Student: The target is a DUF2442 domain-containing protein from Alphaproteobacteria, possibly just one domain of it.
Target sequence: MFESVIKAKHIDGYKIWLTFDDGSAGEIDLTRSLKNRGGVFRPLRNMEYFKKFKIENDTLSWNNGADLAPEFLYEMLKKETKNKTNLTKHA
The starting binder is an antibody Fv: VH: QVQLVQSGGGLVQPGGSLRVSCAASGFNSRKSWMDWVRQAPGKGFEWVGRSRKESDGFTTEYAASVRGRFTISRHTSEDLLYLELNTVKTEDTAVYFCARLHIIYRSNGPPQVYLAIWGQGTMVTVSS VL: DIQMTQSPSSVSASVGDRVIITCRASQGINNYLAWYQQKPGRAPRLLIYDASTLESGVPSRFSGRGSGTEFTLTINSLQPEDFATYYCQQARSSPLTFGGGTKVEIK

A model of the two together, with the target as the first chain:
Amino acid sequence: MFESVIKAKHIDGYKIWLTFDDGSAGEIDLTRSLKNRGGVFRPLRNMEYFKKFKIENDTLSWNNGADLAPEFLYEMLKKETKNKTNLTKHA
Amino acid sequence: QVQLVQSGGGLVQPGGSLRVSCAASGFNSRKSWMDWVRQAPGKGFEWVGRSRKESDGFTTEYAASVRGRFTISRHTSEDLLYLELNTVKTEDTAVYFCARLHIIYRSNGPPQVYLAIWGQGTMVTVSS
Amino acid sequence: DIQMTQSPSSVSASVGDRVIITCRASQGINNYLAWYQQKPGRAPRLLIYDASTLESGVPSRFSGRGSGTEFTLTINSLQPEDFATYYCQQARSSPLTFGGGTKVEIK
């Protein structure tokens, strides 16, 4: 059972604001992720092409068939150190 | 068409018990953090408690004013959120709202929470 | 607990007026503040979060500003559907706390 991406908005560089179907949202930075990926991901190093992302099959996708797993994006959003502050606190 | 529809409520005597329910449609509520807040007649809002999502083990938190008396629970197969009010007092008289949360994750600290979608409210009256 | 104070408690206004509502926090809350609109007998509606970000579907005549301890909600040209009570809410720390409300009524 994976959280689904429902909205994505380009911020700057390789940073995207994501919204998930569980109400979670925030900024992710794909710079490091794209450096380590080849094949269909290589064109994403071009900023003009990168910015043409879309939501398809509940995640970030590009027209050349590249996509990123929703659970990968969700874990990136939550980054362990930023979520270690006591979630039992009431907001 | 994301919405929350509430049911239950009504009149209860001091010391009694009562359950209010909140049904989600258009989203998977077991994947969402959910809050209860209340509004006494003619007053502002008071946060009551929180149920975290399924992957967090449905852990709960409560305001000091209700801790030990109220219980938040889930019926996961039916996408229902419950608030059980026990040992009620006259000061518990209020409209009770369930809400789905916006959770904003930050690179530099804990997430912030806002009440994105509210149910229509359920009146609970505690009176002799 | 962080205490939230709203002013004024009520305002009488006409359609087309500019309305400004103020919310003050008892301690610094960065920009972690929301504004809600509630009509009588209805559920509240989230208007603004993070002090100035409009929720989807909220008209641009609503705007928010502020940081730290002082925040404002502005309705630039009041419309008939804007007569309601408005509440602020801090999201800096637990428990969530709300302002006492500002009722915007027809003059």
């Amino acid at each position: 059972m994976f959280e689904s991406v429902i909205k994505a908005k380009h911020i700057d560089g390789y940073k995207i604001w994501l919204t998930f179907d569980d109400g979670s949202a925030g900024e992710i930075d794909l710079t490091r992720s794209l450096k380590n990926r080849g094949g269909v991901f290589r064109p994403l190093r071009n900023m003009e092409y990168f910015k043409k992302f879309k939501i398809e099959n509940d995640t970030l996708s590009w027209n050349n068939g590249a996509d990123l797993a929703p659970e990968f994006l969700y874990e990136m959003l939550k980054k362990e150190t930023k979520n270690k502050t006591n979630l039992t606190k009431h907001a | 068409q994301v919405q929350l529809v509430q049911s239950g409520g009504g009149l209860v005597q001091p010391g009694g018990s009562l359950r209010v329910s909140c049904a989600a449609s258009g989203f998977n509520s077991r994947k969402s953090w959910m809050d209860w807040v209340r509004q006494a007649p003619g007053k502002g809002f008071e946060w009551v408690g929180r149920s975290r999502k399924e992957s967090d083990g449905f852990t709960t938190e409560y305001a000091a004013s209700v801790r030990g008396r109220f219980t938040i629970s889930r019926h996961t197969s039916e996408d229902l959120l419950y608030l059980e009010l026990n040992t009620v007092k006259t000061e518990d008289t209020a409209v009770y709202f369930c809400a789905r949360l916006h959770i904003i994750y930050r690179s530099n600290g804990p997430p912030q929470v806002y009440l994105a979608i509210w149910g229509q409210g359920t009146m609970v009256t505690v009176s002799s | 607990d962080i205490q939230m104070t709203q002013s004024p408690s009520s305002v009488s206004a006409s359609v087309g007026d500019r309305v400004i509502i103020t919310c003050r926090a008892s301690q610094g809350i960065n920009n972690y503040l929301a504004w809600y609109q509630q009509k009588p007998g209805r559920a509240p509606r989230l208007l603004i979060y993070d002090a100035s970000t409009l929720e989807s579907g909220v008209p641009s005549r609503f705007s928010g500003r502020g940081s730290g301890t002082e925040f404002t909600l502005t309705i630039n040209s009041l419309q008939p559907e804007d007569f309601a009570t408005y509440y602020c809410q801090q999201a800096r720390s637990s428990p969530l706390t709300f302002g006492g409300g500002t009722k915007v009524e027809i003059k």
Where is the site?

Tutor: It spans target loops at F2 to S4, D21, D22 and A91, strands at W17 and G23 to E27, and helical residues between Y74 and H90. HC and LC mark the antibody's heavy and light chains, numbered sequentially along each. All structures and binding effects here are computed, not measured.

Student: What does HC W33R/S55T do, in CDR-H1 and CDR-H2?

Tutor: The old residues have no assignable contacts, since the starting Fv cannot be placed reliably. The pair brings a predicted gain and becomes the working design. HC R33 forms a salt bridge with target D22, while HC T55 grazes target E3. Charge pairing is a plausible reason, though the two mutations are not separated.

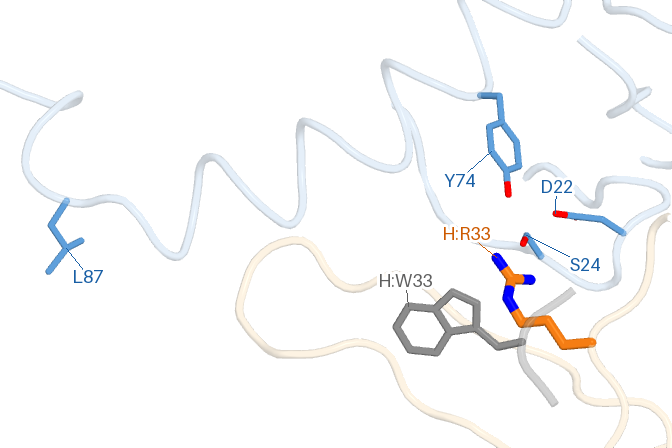
HC W33R near target D22, S24, Y74 and L87, with the old side chain gray, the new one orange and target residues blue. Here and below, any dashes link polar atoms that lie close in one sampled model; only those that persist from model to model count as bonds in the text.

Student: And HC R33I/I103N?

Tutor: HC R33 has that salt bridge, and HC I103 in CDR-H3 makes backbone-to-backbone hydrogen bonds with target G23 and A25. This design ranks far worse and has no dependable pose. Isoleucine cannot pair with a charge, and asparagine may suit the strand pairing less well; either could be responsible.

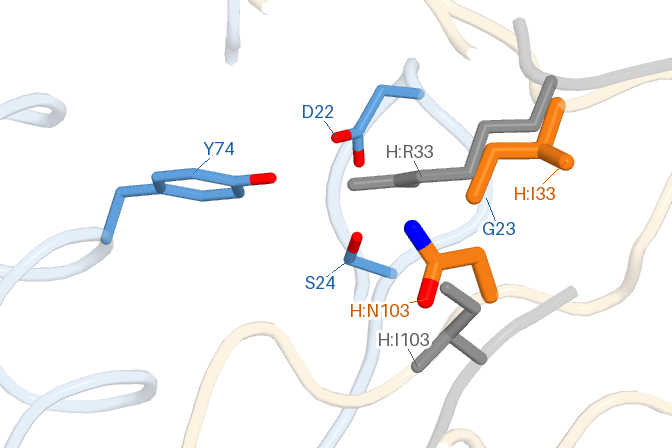
HC R33I/I103N overlaid on the earlier pose, with target D22, G23, S24 and Y74.

Student: What about HC L101T, in CDR-H3?

Tutor: The leucine only brushes target D22 and G23. The mutation is computed to be unfavorable. Threonine still brushes D22, but the HC R33 salt bridge disappears, so leucine may help position its neighbors.

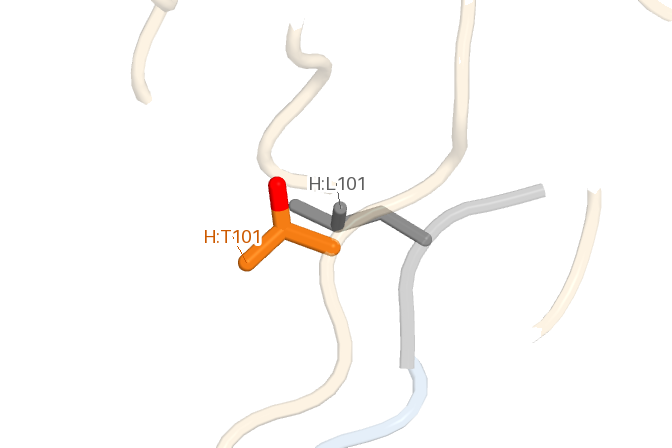
Close-up of HC L101T, with no target residue near enough to draw.

Student: How does HC S32K/R106L fare?

Tutor: HC S32 lightly touches target D21 and D22, and HC R106 in CDR-H3 makes a backbone hydrogen bond to target T81. The result is a large predicted loss, with no reliable placement. Lysine looks suited to those acids but may be too bulky here, or leucine may disturb CDR-H3.

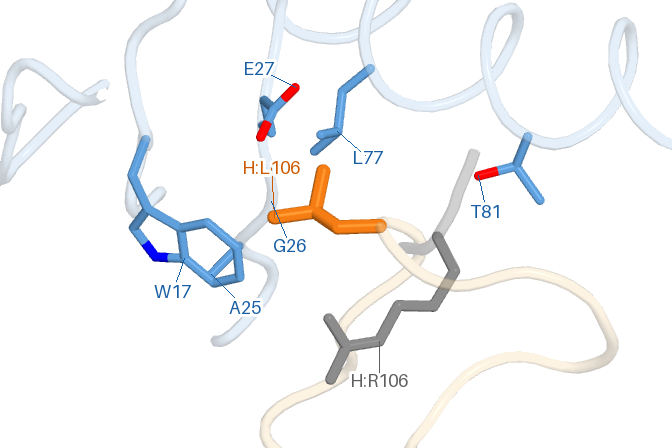
HC R106L overlaid on the earlier pose, with target W17, E27, L77 and T81.

Student: What happens with HC Y105F?

Tutor: This CDR-H3 tyrosine rests against target S24, L77 and K78, and its backbone bonds to that of A25. The design is expected to be a stronger binder, and the mutation is kept. Phenylalanine retains those contacts and adds target T81. Without the hydroxyl, the ring probably settles more easily between strand and helix.

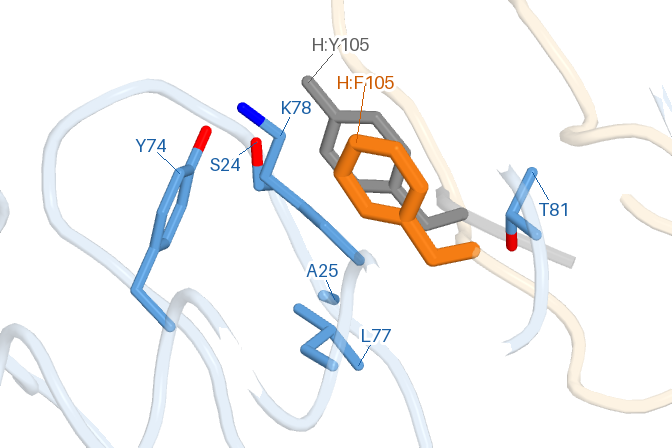
HC Y105F among target S24, A25, L77, K78 and T81.

Student: Suppose we add HC K53F/F105E?

Tutor: HC K53 in CDR-H2 lies against target D22 and forms salt bridges with it and E3, while HC F105 has the contacts just described. The pair is computed to be highly unfavorable, and the pose becomes uncertain. It removes a charge from an acidic patch and puts one beside target L77, and both could hurt.

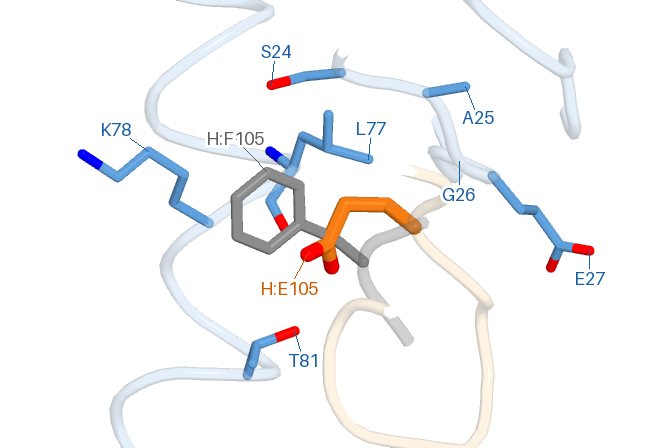
HC F105E overlaid on the earlier pose, with target S24, A25, L77, K78 and T81.

Student: And HC G109P?

Tutor: This CDR-H3 glycine just reaches target T81 and T85. With proline the design ranks far worse and cannot be placed with confidence. Such faint contacts hardly explain that; the loop may need a backbone shape that glycine permits and proline forbids.

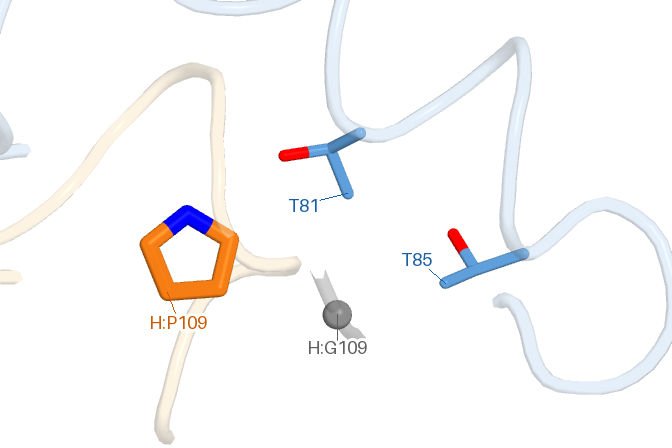
HC G109P overlaid on the earlier pose, with target T81 and T85.

Student: What does HC H102F do?

Tutor: The histidine, also in CDR-H3, sits against target G23. The mutation gives a predicted gain and joins the working design. Phenylalanine leans on target A25 instead, although HC P111 loses contact with target T81. A nonpolar ring probably covers alanine's methyl group better.

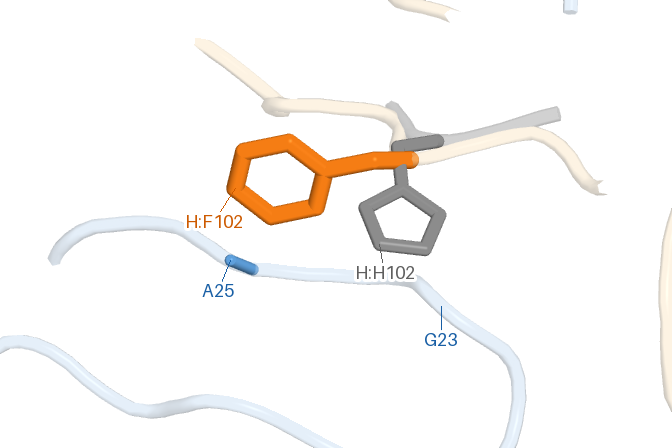
HC H102F beside target G23 and A25.

Student: How about HC R106I/S107E?

Tutor: HC R106 has its backbone bond to target T81, and HC S107 nestles against target E80. A weaker binder is expected. Neither new residue holds a steady contact. Glutamate may be repelled by E80, though the loss of arginine could also matter.

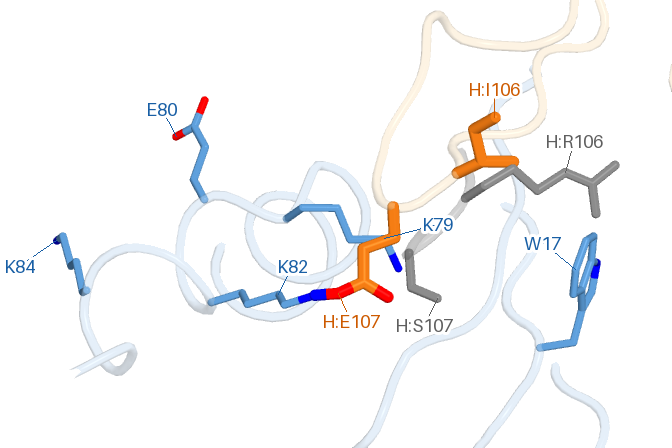
HC R106I/S107E near target W17, K79, E80, K82 and K84.

Student: What of HC P111R with LC S94N?

Tutor: HC P111 in CDR-H3 rests on target L87, and LC S94 in CDR-L3 skims target H90. Together they bring a large predicted loss and no trustworthy pose. Arginine is a poor partner for leucine and lacks proline's rigidity, but the LC mutation may contribute too.

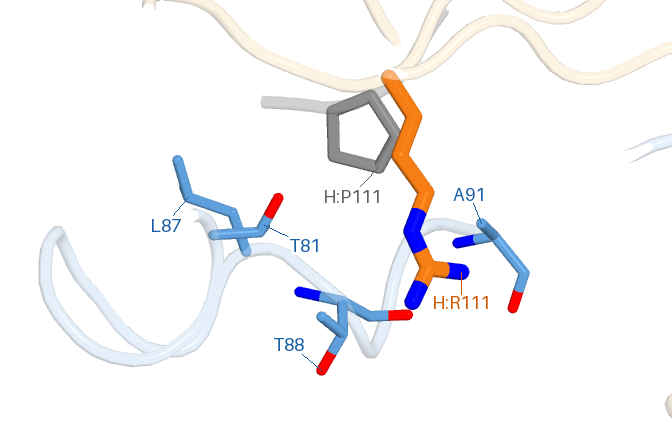
HC P111R overlaid on the earlier pose, with target T81, L87, T88 and A91.

Student: And HC K31M/P111D?

Tutor: HC K31 in CDR-H1 forms a salt bridge with target D21 and a hydrogen bond to the backbone of F2; HC P111 contacts target L87. The design ranks far worse. Methionine lies against target E3, and aspartate only grazes target T81 and A91. HC R33 loses its hydrogen bond to target S24 and nears the like charge of K78, while HC K53 loses one to target Y74. The disruption seems to spread, and neither mutation can be blamed alone.

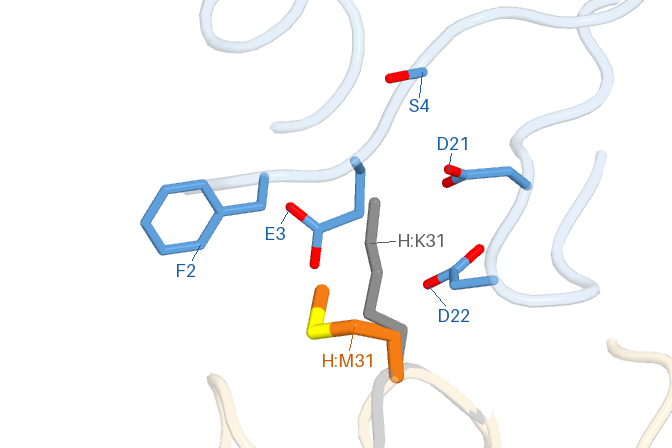
HC K31M near target F2, E3, D21 and D22.

Student: What comes of HC R100Y?

Tutor: This CDR-H3 arginine hydrogen-bonds to the backbone of target D21. The design ranks about the same, so arginine stays. Tyrosine keeps that bond, and both rests on target G23 and bonds to its backbone. HC K31 and R33 also gain contacts with target D22. The position seems to need hydrogen bonding more than charge, and extra contacts need not bring a predicted gain.

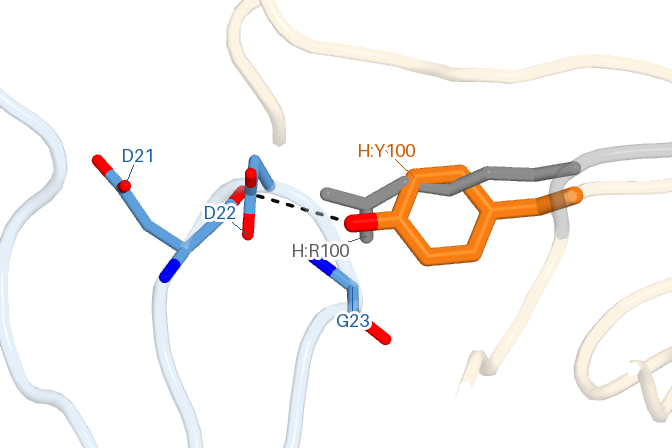
HC R100Y beside target D21, D22 and G23.

Student: What about HC R50N, in CDR-H2?

Tutor: The arginine hydrogen-bonds to the backbone of target H90. The mutation is computed to be strongly unfavorable. Asparagine makes no lasting contact, the pose shifts, and HC R33 loses its bonds to target D22 and S24. Arginine's reach probably helps hold the whole arrangement.

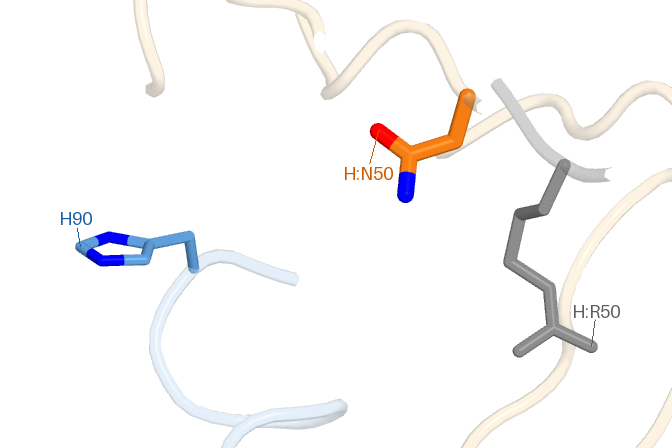
HC R50N with target H90.

Student: And HC F102Q?

Tutor: The phenylalanine covers target A25. Replacing it yields a predicted loss. Glutamine makes only glancing contact with target G23 and A25. Like the earlier histidine, it is more polar than phenylalanine, which suggests this spot prefers a broad nonpolar face.

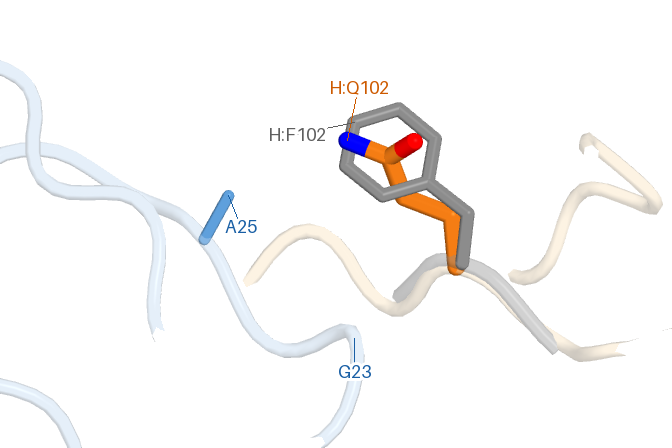
HC F102Q beside target G23 and A25.

Student: How does HC K31M/R33W do?

Tutor: HC K31 engages target F2 and D21. HC R33 bridges to target D22, hydrogen-bonds to S24 and rests on A91. The design is expected to be a much weaker binder. Methionine brushes target E3 and D22, tryptophan finds no stable contact, and HC I103 leaves target A91. A new salt bridge from HC D56 to target K78 does not compensate. Removing two positive charges from the acidic patch is the likely cause, with their shares unknown.

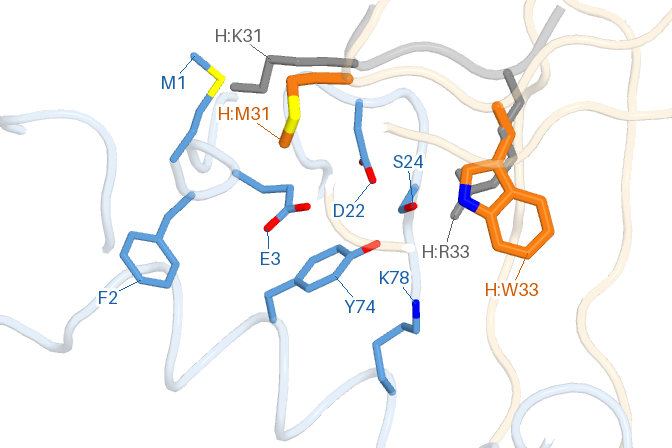
HC K31M/R33W near target F2, E3, D22, S24 and K78.

Student: Which design is best overall?

Tutor: The one carrying HC W33R/S55T/H102F/Y105F. It ranks far better than the start and has a confidently predicted interface.
Its sequences: VH: QVQLVQSGGGLVQPGGSLRVSCAASGFNSRKSRMDWVRQAPGKGFEWVGRSRKETDGFTTEYAASVRGRFTISRHTSEDLLYLELNTVKTEDTAVYFCARLFIIFRSNGPPQVYLAIWGQGTMVTVSS VL: DIQMTQSPSSVSASVGDRVIITCRASQGINNYLAWYQQKPGRAPRLLIYDASTLESGVPSRFSGRGSGTEFTLTINSLQPEDFATYYCQQARSSPLTFGGGTKVEIK

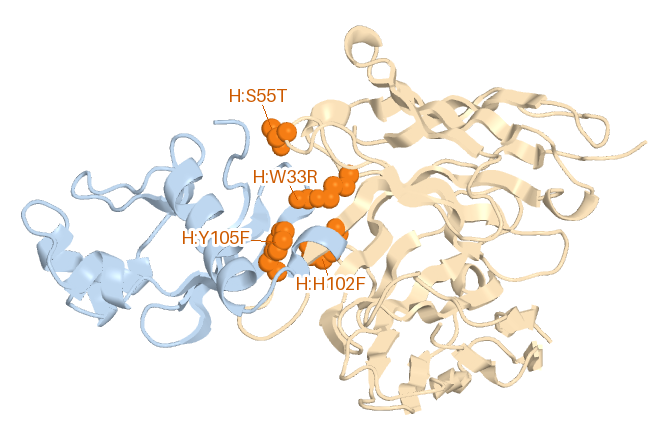
The whole final complex, with the target pale blue, the binder pale orange and side chains that differ from the start as orange spheres.

Student: So what does this target want from a binder?

Tutor: The predictions favor positive side chains at HC K31, R33 and K53, facing target E3, D21 and D22, though these positions change only in paired mutations. They also favor long hydrogen-bond donors for the target's backbone: HC R50 to H90, HC R52 to K89 and A91, and arginine or tyrosine at HC 100 to D21.

In CDR-H3, the modelled interface pairs the backbones of HC I103 and F105 with the target strand at G23 and A25. Around that pairing, the predictions favor nonpolar rings, with HC F102 on target A25 and HC F105 against target S24, L77 and T81. HC I104 on target W17 and HC P111 on target L87 add nonpolar contact, while HC R106 and S107 meet the target helix at T81 and E80.

They disfavor stripping the positive charges, shortening HC R50, or putting polar residues at HC 101 or 102. Designs with a charge at HC 105 or 111, or an acid at HC 107, also rank worse, though each carries a second mutation. Even light contacts deserve care: the predictions favor keeping HC L101 and G109, probably for the loop shape they support.